# Editing a minibinder against a Myxococcales COQ10 START domain protein

The starting design is an 80-residue, four-helix minibinder modelled against the coenzyme Q-binding protein COQ10 START domain-containing protein of a Myxococcales bacterium. None of these binders has been made or assayed; all structures and binding effects are predictions.

Target sequence: MITSFFALLFAAPPPALPMTADDRLRLERGEVVVRSWKSKRGFPRGLARVVIEAPPERVFRIIDNCNRYRYNMKLVSYSKQLSRKGSVVMCEVVVDLPFPFGSLRSITKGIHTVGPPMWGRKWSLVSGDYQVNAGAWELTRYRGNPKRTLVTYRTHIEPNISLPDFVVASTQKRSLPMMLKGLQDLVVSNLPK

Starting binder: SDLSEFLDDLEDDEVERNHPFWSRFIADLDRRADELGYSEEQKETVREWKREFDSAGTLAARREAVKVMMALLLGAFVAQ

The two are predicted to dock like this:
Amino acid sequence: MITSFFALLFAAPPPALPMTADDRLRLERGEVVVRSWKSKRGFPRGLARVVIEAPPERVFRIIDNCNRYRYNMKLVSYSKQLSRKGSVVMCEVVVDLPFPFGSLRSITKGIHTVGPPMWGRKWSLVSGDYQVNAGAWELTRYRGNPKRTLVTYRTHIEPNISLPDFVVASTQKRSLPMMLKGLQDLVVSNLPK
Amino acid sequence: SDLSEFLDDLEDDEVERNHPFWSRFIADLDRRADELGYSEEQKETVREWKREFDSAGTLAARREAVKVMMALLLGAFVAQ
């Protein structure tokens, strides 16, 4: 019986649930499509998708560069790449919450993938102010078009703060479209002239 | 203000069920505003929120305050 030792491994990102036909229609309209669900243990998981009118390589430059997350990602107050060895990128991120919650710091291990067919970062917590911090950015050509990106964003994040279950569920769910719309707006506003 | 669009669907019942949490959260912000480095404008905003939760404030005013406060908490769940 070796299953007990594997319970000490880093948490994996939640699964990428299949798109429905309705999801595809909403994505064509430029909408962020969100799924959030509870499991028997832990905080709700999140999944969000959006189509960005830019090549995956351009979107990936944002995701790949955690030195600039404090400028490029919503609500990040500090960020630094600690190391990059092959596809393994170690990142430090701080988000500042108002007192009494304080700052939340993380060091994450990311596996960065350079496509095609998929570009992305899959991260998990090494240390910090979280019980669980895992997720993934997955970037693919939307319907094969090299100038369009389907972004799939998945999270399982459990900060070390005391919040009522309703506040957790409501706040976590709302973070998903915020992150996706933020990335979409950033990339589109910075297209080459 | 860019974050408000993500909170527009906040229901009245969600605000009122958690009134004790929000009231305590606001009181803590008010007590520690100098320590947190809040500007005078930010301090006045927190005092306004406290009045909405301590007095005969309206549900509409409390909902708007909760939207701002929840925006402050969104950072707890962002990607790293």
């Amino acid at each position: 019986m070796i299953t007990s030792f594997f319970a000490l491994l880093f948490a994996a990102p939640p699964p990428a649930l299949p798109m429905t036909a309705d999801d595809r229609l909403r994505l064509e309209r430029g909408e962020v499509v969100v799924r959030s669900w509870k499991s028997k243990r832990g905080f709700p998981r999140g999944l969000a998708r959006v189509v960005i009118e830019a090549p995956p390589e351009r979107v990936f430059r944002i995701i790949d560069n955690c030195n600039r997350y404090r400028y490029n990602m919503k609500l990040v107050s500090y960020s630094k790449q600690l190391s990059r060895k092959g596809s393994v990128v170690m990142c430090e991120v701080v988000v500042d919450l108002p007192f009494p919650f304080g700052s939340l710091r993380s060091i994450t291990k990311g596996i960065h993938t350079v496509g095609p067919p998929m570009w992305g970062r899959k991260w998990s917590l090494v240390s910090g102010d979280y019980q669980v911090n895992a997720g993934a950015w997955e970037l693919t050509r939307y319907r094969g078009n090299p100038k369009r990106t389907l972004v799939t964003y998945r999270t399982h994040i459990e900060p070390n703060i005391s919040l009522p279950d309703f506040v957790v569920a409501s706040t976590q769910k709302r973070s998903l479209p915020m992150m996706l719309k933020g990335l979409q707006d950033l990339v589109v506003s910075n297209l080459p002239k | 203000s860019d974050l408000s669009e993500f909170l527009d669907d906040l229901e009245d019942d969600e605000v009122e069920r958690n009134h004790p949490f929000w009231s305590r959260f606001i009181a803590d912000l008010d007590r520690r505003a100098d320590e947190l480095g809040y500007s005078e404008e930010q301090k006045e905003t927190v005092r306004e929120w406290k009045r909405e939760f301590d007095s005969a404030g309206t549900l509409a005013a409390r909902r708007e305050a909760v939207k701002v406060m929840m925006a402050l908490l969104l950072g707890a769940f962002v990607a790293q």

The binder's fourth helix and tail lie against a largely hydrophobic surface, with binder Phe77 and Ala79 reaching the target's strands. The first helix meets target Arg174 and Met178, while the second covers target Phe166 and a loop containing Phe99, Pro100 and Phe101.

Every edit is to the binder. Each trial is compared with the reference, the best design so far, which is initially the starting design.

## Trial 1: L36D/F77Y/A79E

Binder Leu36 touches target Phe99, binder Phe77 sits among residues including target Ile157, Val168 and Thr171, and binder Ala79 meets target Trp123, Trp137 and Tyr153. The result is a large predicted loss, and the variant cannot be placed reliably. Putting carboxylates against nonpolar surfaces is a plausible cause, though the tyrosine may contribute.

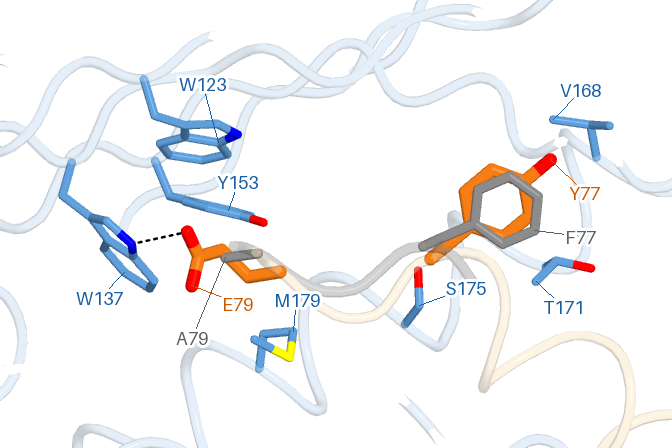
F77Y and A79E near target Trp123, Tyr153 and Thr171, with old side chains gray, new ones orange and target residues blue. Only one of the repeated predictions is pictured each time, with dashes for its possible hydrogen bonds; the text follows the consensus of the predictions, so the two can differ.

## Trial 2: D9Y/E14S/L73D

Binder Asp9 forms a salt bridge with target Arg174, while binder Glu14 and Leu73 rest on target Phe166 and Phe101, respectively. Computed binding goes down sharply, leaving no dependable binding geometry. Removing a charge pair and placing aspartate beside an aromatic ring could both be costly.

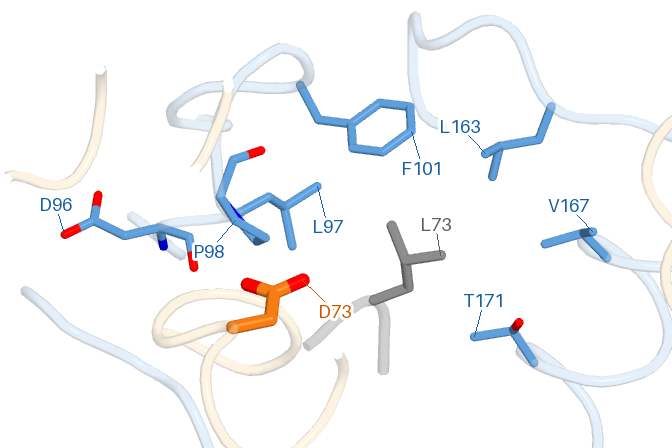
L73D, overlaid on the reference pose, near target Leu97, Phe101 and Leu163.

## Trial 3: E14Q/A79G

Binder Glu14 lies against target Phe166, and binder Ala79 against target Trp123, Trp137 and Tyr153. The pair is computed to be unfavorable, and its placement is uncertain. Glycine removes a packing methyl group and may loosen the tail, but its effect cannot be separated from the glutamine's.

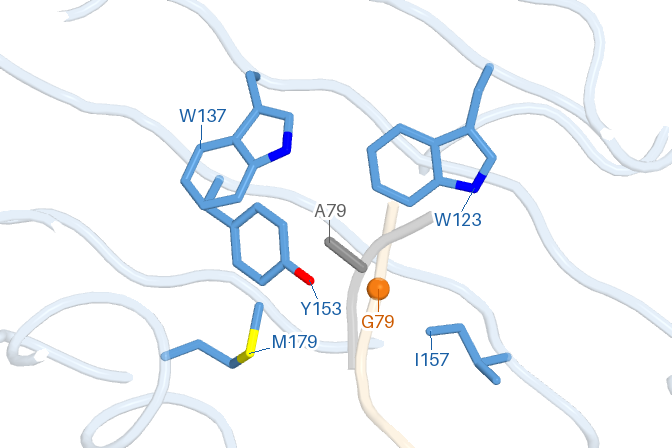
A79G beside target Trp123, Trp137 and Tyr153.

## Trial 4: F6I/A79R

Binder Phe6 contacts target Pro177, Met178 and Lys181, with a backbone hydrogen bond to target Arg174. Binder Ala79 occupies the aromatic site around target Trp123. These edits are predicted to impair binding severely, and no trustworthy pose emerges. Arginine is probably too long and polar for the alanine's site, and isoleucine may fit differently from a flat ring.

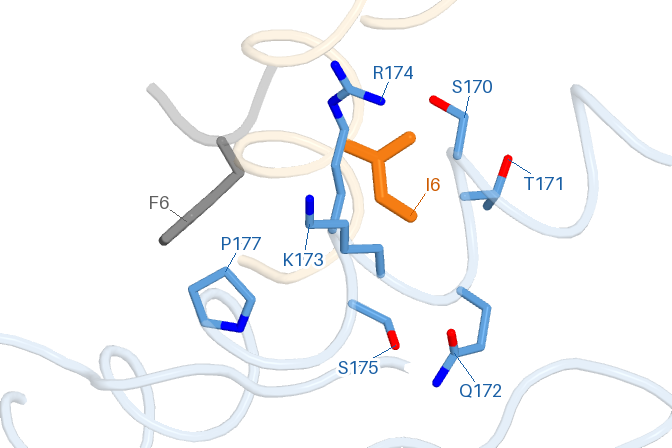
F6I, overlaid on the reference pose, near target Lys173, Arg174 and Pro177.

## Trial 5: F6Y/Y38W/L72M

Binder Phe6 lies on the target helix around Met178. Binder Tyr38 only grazes target Pro98, against which binder Leu72 packs. The combination gives a large predicted gain and becomes the reference.

Binder Tyr6 stays on target Met178, binder Trp38 covers target Phe99 and Pro100, and binder Met72 reaches both Pro98 and Phe101 of the target. A broader ring and a flexible methionine may suit this hydrophobic loop, while tyrosine adds hydrogen-bonding capacity. This trial cannot say which edit matters most.

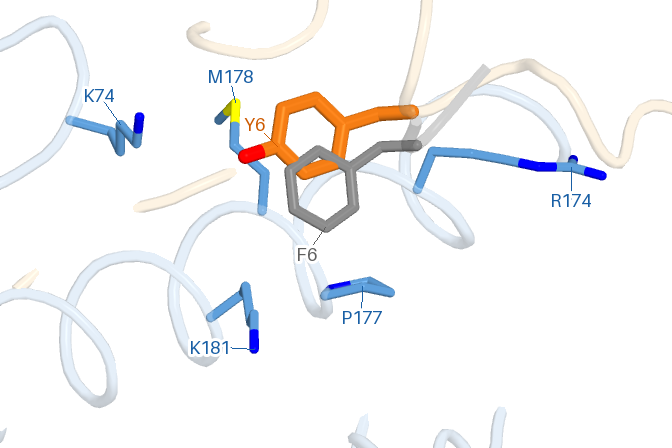
F6Y near target Lys74, Pro177 and Met178.

## Trial 6: E14Y/A76I/F77R

In the new reference, binder Glu14 hydrogen-bonds to target Ser170 and pairs with target Arg174. Binder Ala76 only brushes the target, whereas binder Phe77 nestles among target Pro159, Leu163, Val168, Thr171 and Gln172. The edits are computed to be strongly unfavorable, with no reliable pose. Burying arginine's charge is a likely penalty, possibly compounded by the missing glutamate and extra bulk at binder position 76.

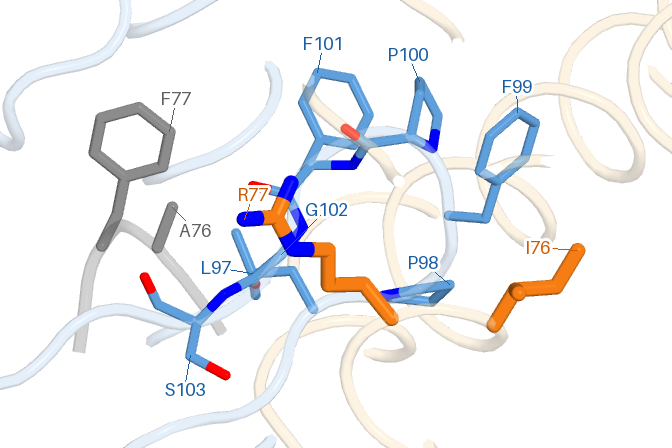
F77R and A76I, overlaid on the reference pose, with the target loop from Leu97 to Ser103.

## Trial 7: D9M/A76N/V78A

Binder Asp9 holds target Arg174 through a salt bridge and a backbone hydrogen bond. Binder Ala76 lightly touches mostly nonpolar target residues, and binder Val78 meets target Ser175 and Met179. A large predicted loss follows, and the binder's position is unresolved. The edits remove a charge partner, put an amide in greasy surroundings and trim a packing side chain, any of which could hurt.

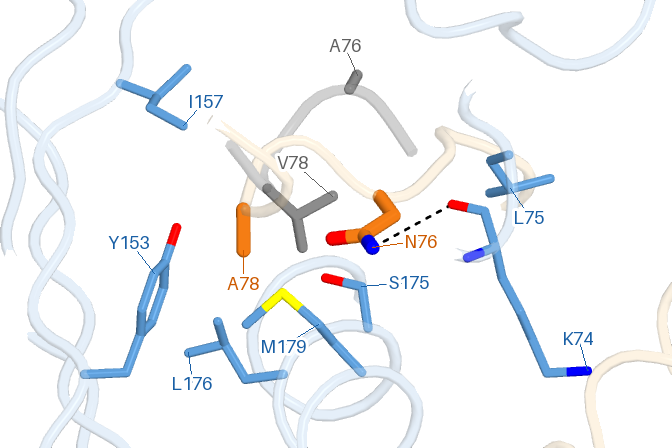
V78A and A76N with target Leu75, Ile157, Ser175 and Met179.

## Trial 8: Y6F/W38Y

Binder Tyr6 touches target Met178, and binder Trp38 lies on target Phe99 and Pro100. Reverting both leaves only L72M in place. Computed binding goes down steeply.

Binder Phe6 still packs against target Pro177 and Met178, but binder Tyr38 finds no lasting contact. Met72 alone therefore seems insufficient for the earlier predicted gain, which needs Tyr6, Trp38 or both.

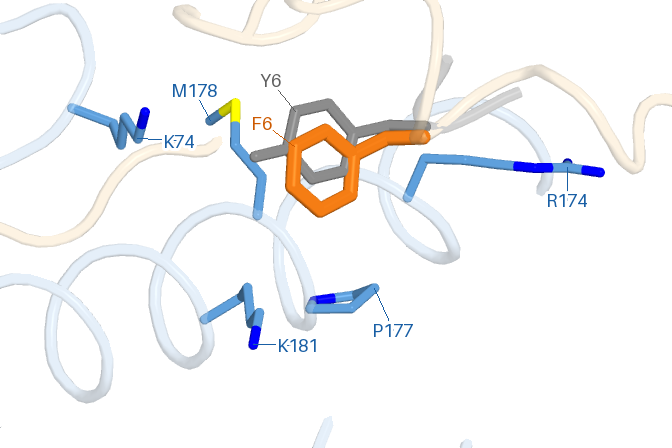
Y6F near target Lys74, Pro177 and Met178.

## Trial 9: L3F/F21V

Binder Leu3 touches target Leu75, while binder Phe21 spans target Leu163, Pro164, Phe166 and Val167. The pair is predicted to impair binding greatly. Binder Phe3 adds contact with target Met178, but binder Val21 retains only target Phe166. Valine is probably too short to cover this hydrophobic patch.

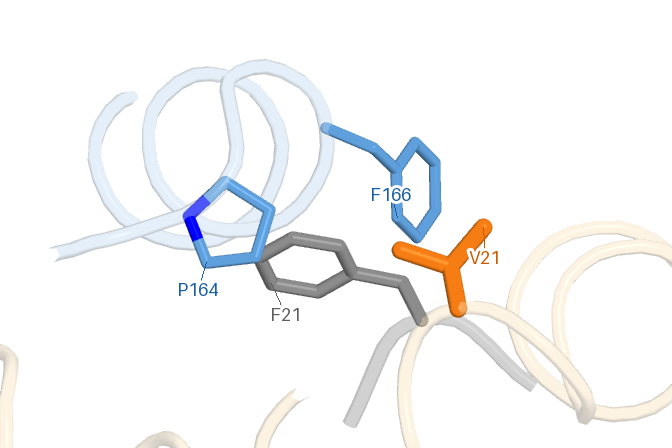
F21V beside target Pro164 and Phe166, with the reference binder overlaid on the new pose.

## Trial 10: W38F/W49L/A79S

Binder Trp38 and Trp49 both contact target Phe99 and Pro100. Binder Ala79 meets target Trp123 and Ile157 and makes a backbone hydrogen bond to target Tyr153. The outcome is a large predicted loss.

Binder Phe38 keeps the loop contacts, binder Leu49 loses them, and binder Ser79 adds hydrogen bonds to target Trp123 and Asn133. Those bonds may not repay the cost of stripping water from a hydroxyl, and thinner loop coverage may also count.

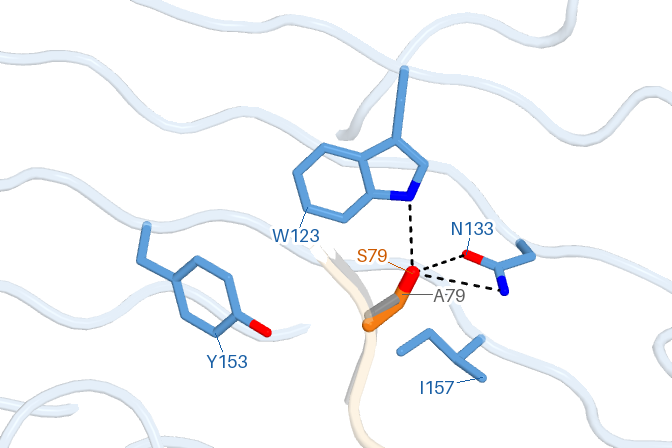
A79S among target Trp123, Asn133, Tyr153 and Ile157.

## Trial 11: E14T/F77Y

Binder Glu14 engages target Ser170 and Arg174, and binder Phe77 fills the site around target Pro159 and Val168. This pair is computed to be highly unfavorable.

The binder shifts. Its Thr14 has no stable partner, and its Tyr77 touches target Ile157, Thr171 and Gln172 but leaves Pro159, Leu163 and Val168. The lost salt bridge and a poorly accommodated hydroxyl are both plausible causes.

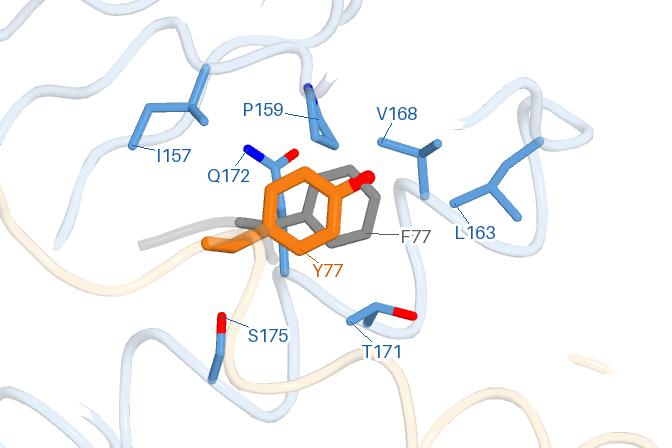
F77Y among target Ile157, Pro159, Val168 and Thr171.

## Trial 12: N18L/F21Y

Binder Asn18 touches target Phe166 and hydrogen-bonds to target Ser170. Binder Phe21 covers target Leu163, Pro164, Phe166 and Val167. Computed binding goes up, and this variant becomes the reference.

Binder Leu18 packs against target Phe166 and Val167, while binder Tyr21 keeps most of the old ring's contacts. Leucine plausibly suits this nonpolar patch better than an amide does, although neither edit is tested alone.

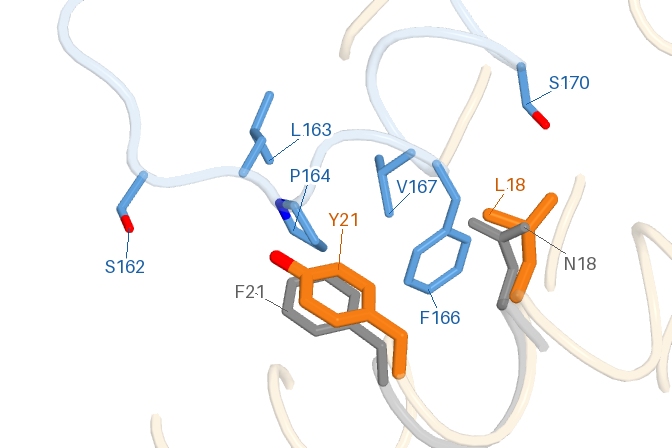
F21Y and N18L near target Pro164, Phe166, Val167 and Ser170.

## Trial 13: M70R/Q80H

Binder Met70 rests on target Ser170 and Thr171, and binder Gln80 on target Tyr69. The edits bring a large predicted loss.

Binder His80 makes hydrogen bonds to target Ser106, Tyr130 and Asn133, contacts that do not explain the drop. Binder Arg70 bonds to the backbone of target Ser170 but also sits close to target Arg174, which loses its packing with binder Leu7 and Leu10. Charge repulsion may outweigh the added bonds.

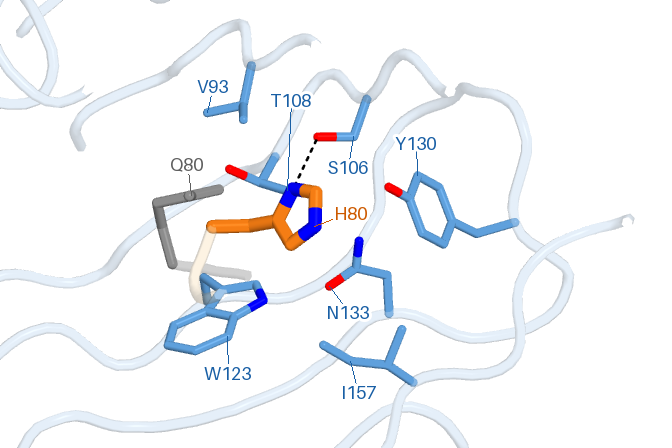
Q80H among target Ser106, Trp123, Tyr130 and Asn133.

## Trial 14: W38Y/W49R

Binder Trp38 and Trp49 share target Phe99 and Pro100. Computed binding is essentially unchanged, so the reference stays.

Binder Tyr38 keeps target Phe99, and binder Arg49 makes no persistent contact. Neither tryptophan appears essential in this background. That points indirectly to Y6F in trial 8 and A79S in trial 10 as the costlier edits.

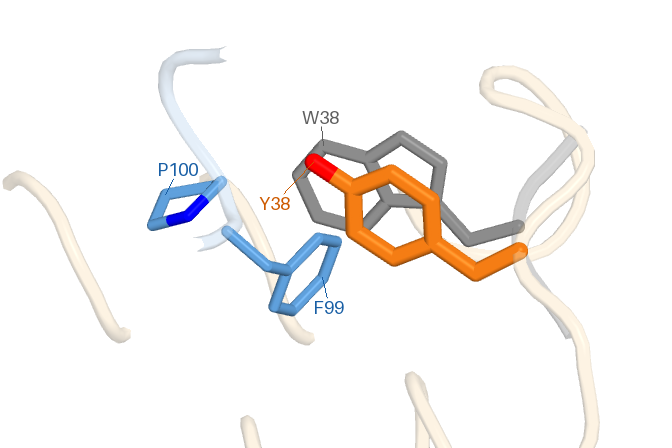
W38Y beside target Phe99 and Pro100.

## Trial 15: L18I/W38E

Binder Leu18 contacts target Phe166 and Val167, and binder Trp38 contacts target Phe99 and Pro100. The predicted effect is about neutral, and the edits are not kept.

Binder Ile18 has the same partners as leucine, and binder Glu38 still touches target Phe99. Position 38 may be exposed enough for a charge to remain in water.

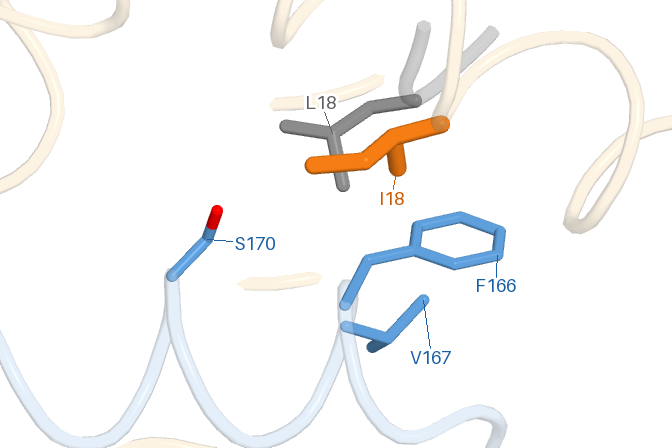
L18I near target Phe166, Val167 and Ser170.

## The final design: F6Y/N18L/F21Y/Y38W/L72M

The best design comes from trial 12 and includes the edits from trial 5. It shows a large predicted gain over the start and a confidently modelled interface.

Final binder: SDLSEYLDDLEDDEVERLHPYWSRFIADLDRRADELGWSEEQKETVREWKREFDSAGTLAARREAVKVMMAMLLGAFVAQ

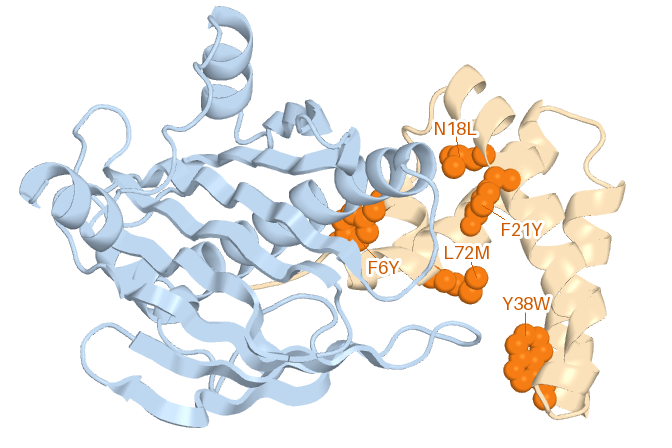
The final complex, with the target pale blue, the binder pale orange and side chains that differ from the start as orange spheres.

## What this target wants from a binder

Because the edits come in groups, preferences at single positions are inferences. The predictions favor a hydrophobic fourth helix and tail: binder Leu73 against target Phe101, binder Phe77 between target Ile157 and Val168, binder Val78 on target Met179, and a small binder Ala79 beside target Trp123. Every variant that alters these residues or binder Ala76 is computed to be unfavorable, even those with tyrosine at 77 or serine at 79.

Around target Arg174, the predictions favor acidic binder Asp9 and Glu14 and a neutral Met70. They also favor binder Tyr6, which hydrogen-bonds to target Lys74 in the final model. The target patch at Phe166 and Val167 suits leucine or isoleucine at binder position 18 and an aromatic ring at 21. Binder positions 38 and 49, facing target Phe99, appear more tolerant.

The predictions argue against burying charge in the hydrophobic sites, shrinking the ring at binder position 21, and placing a positive side chain beside target Arg174.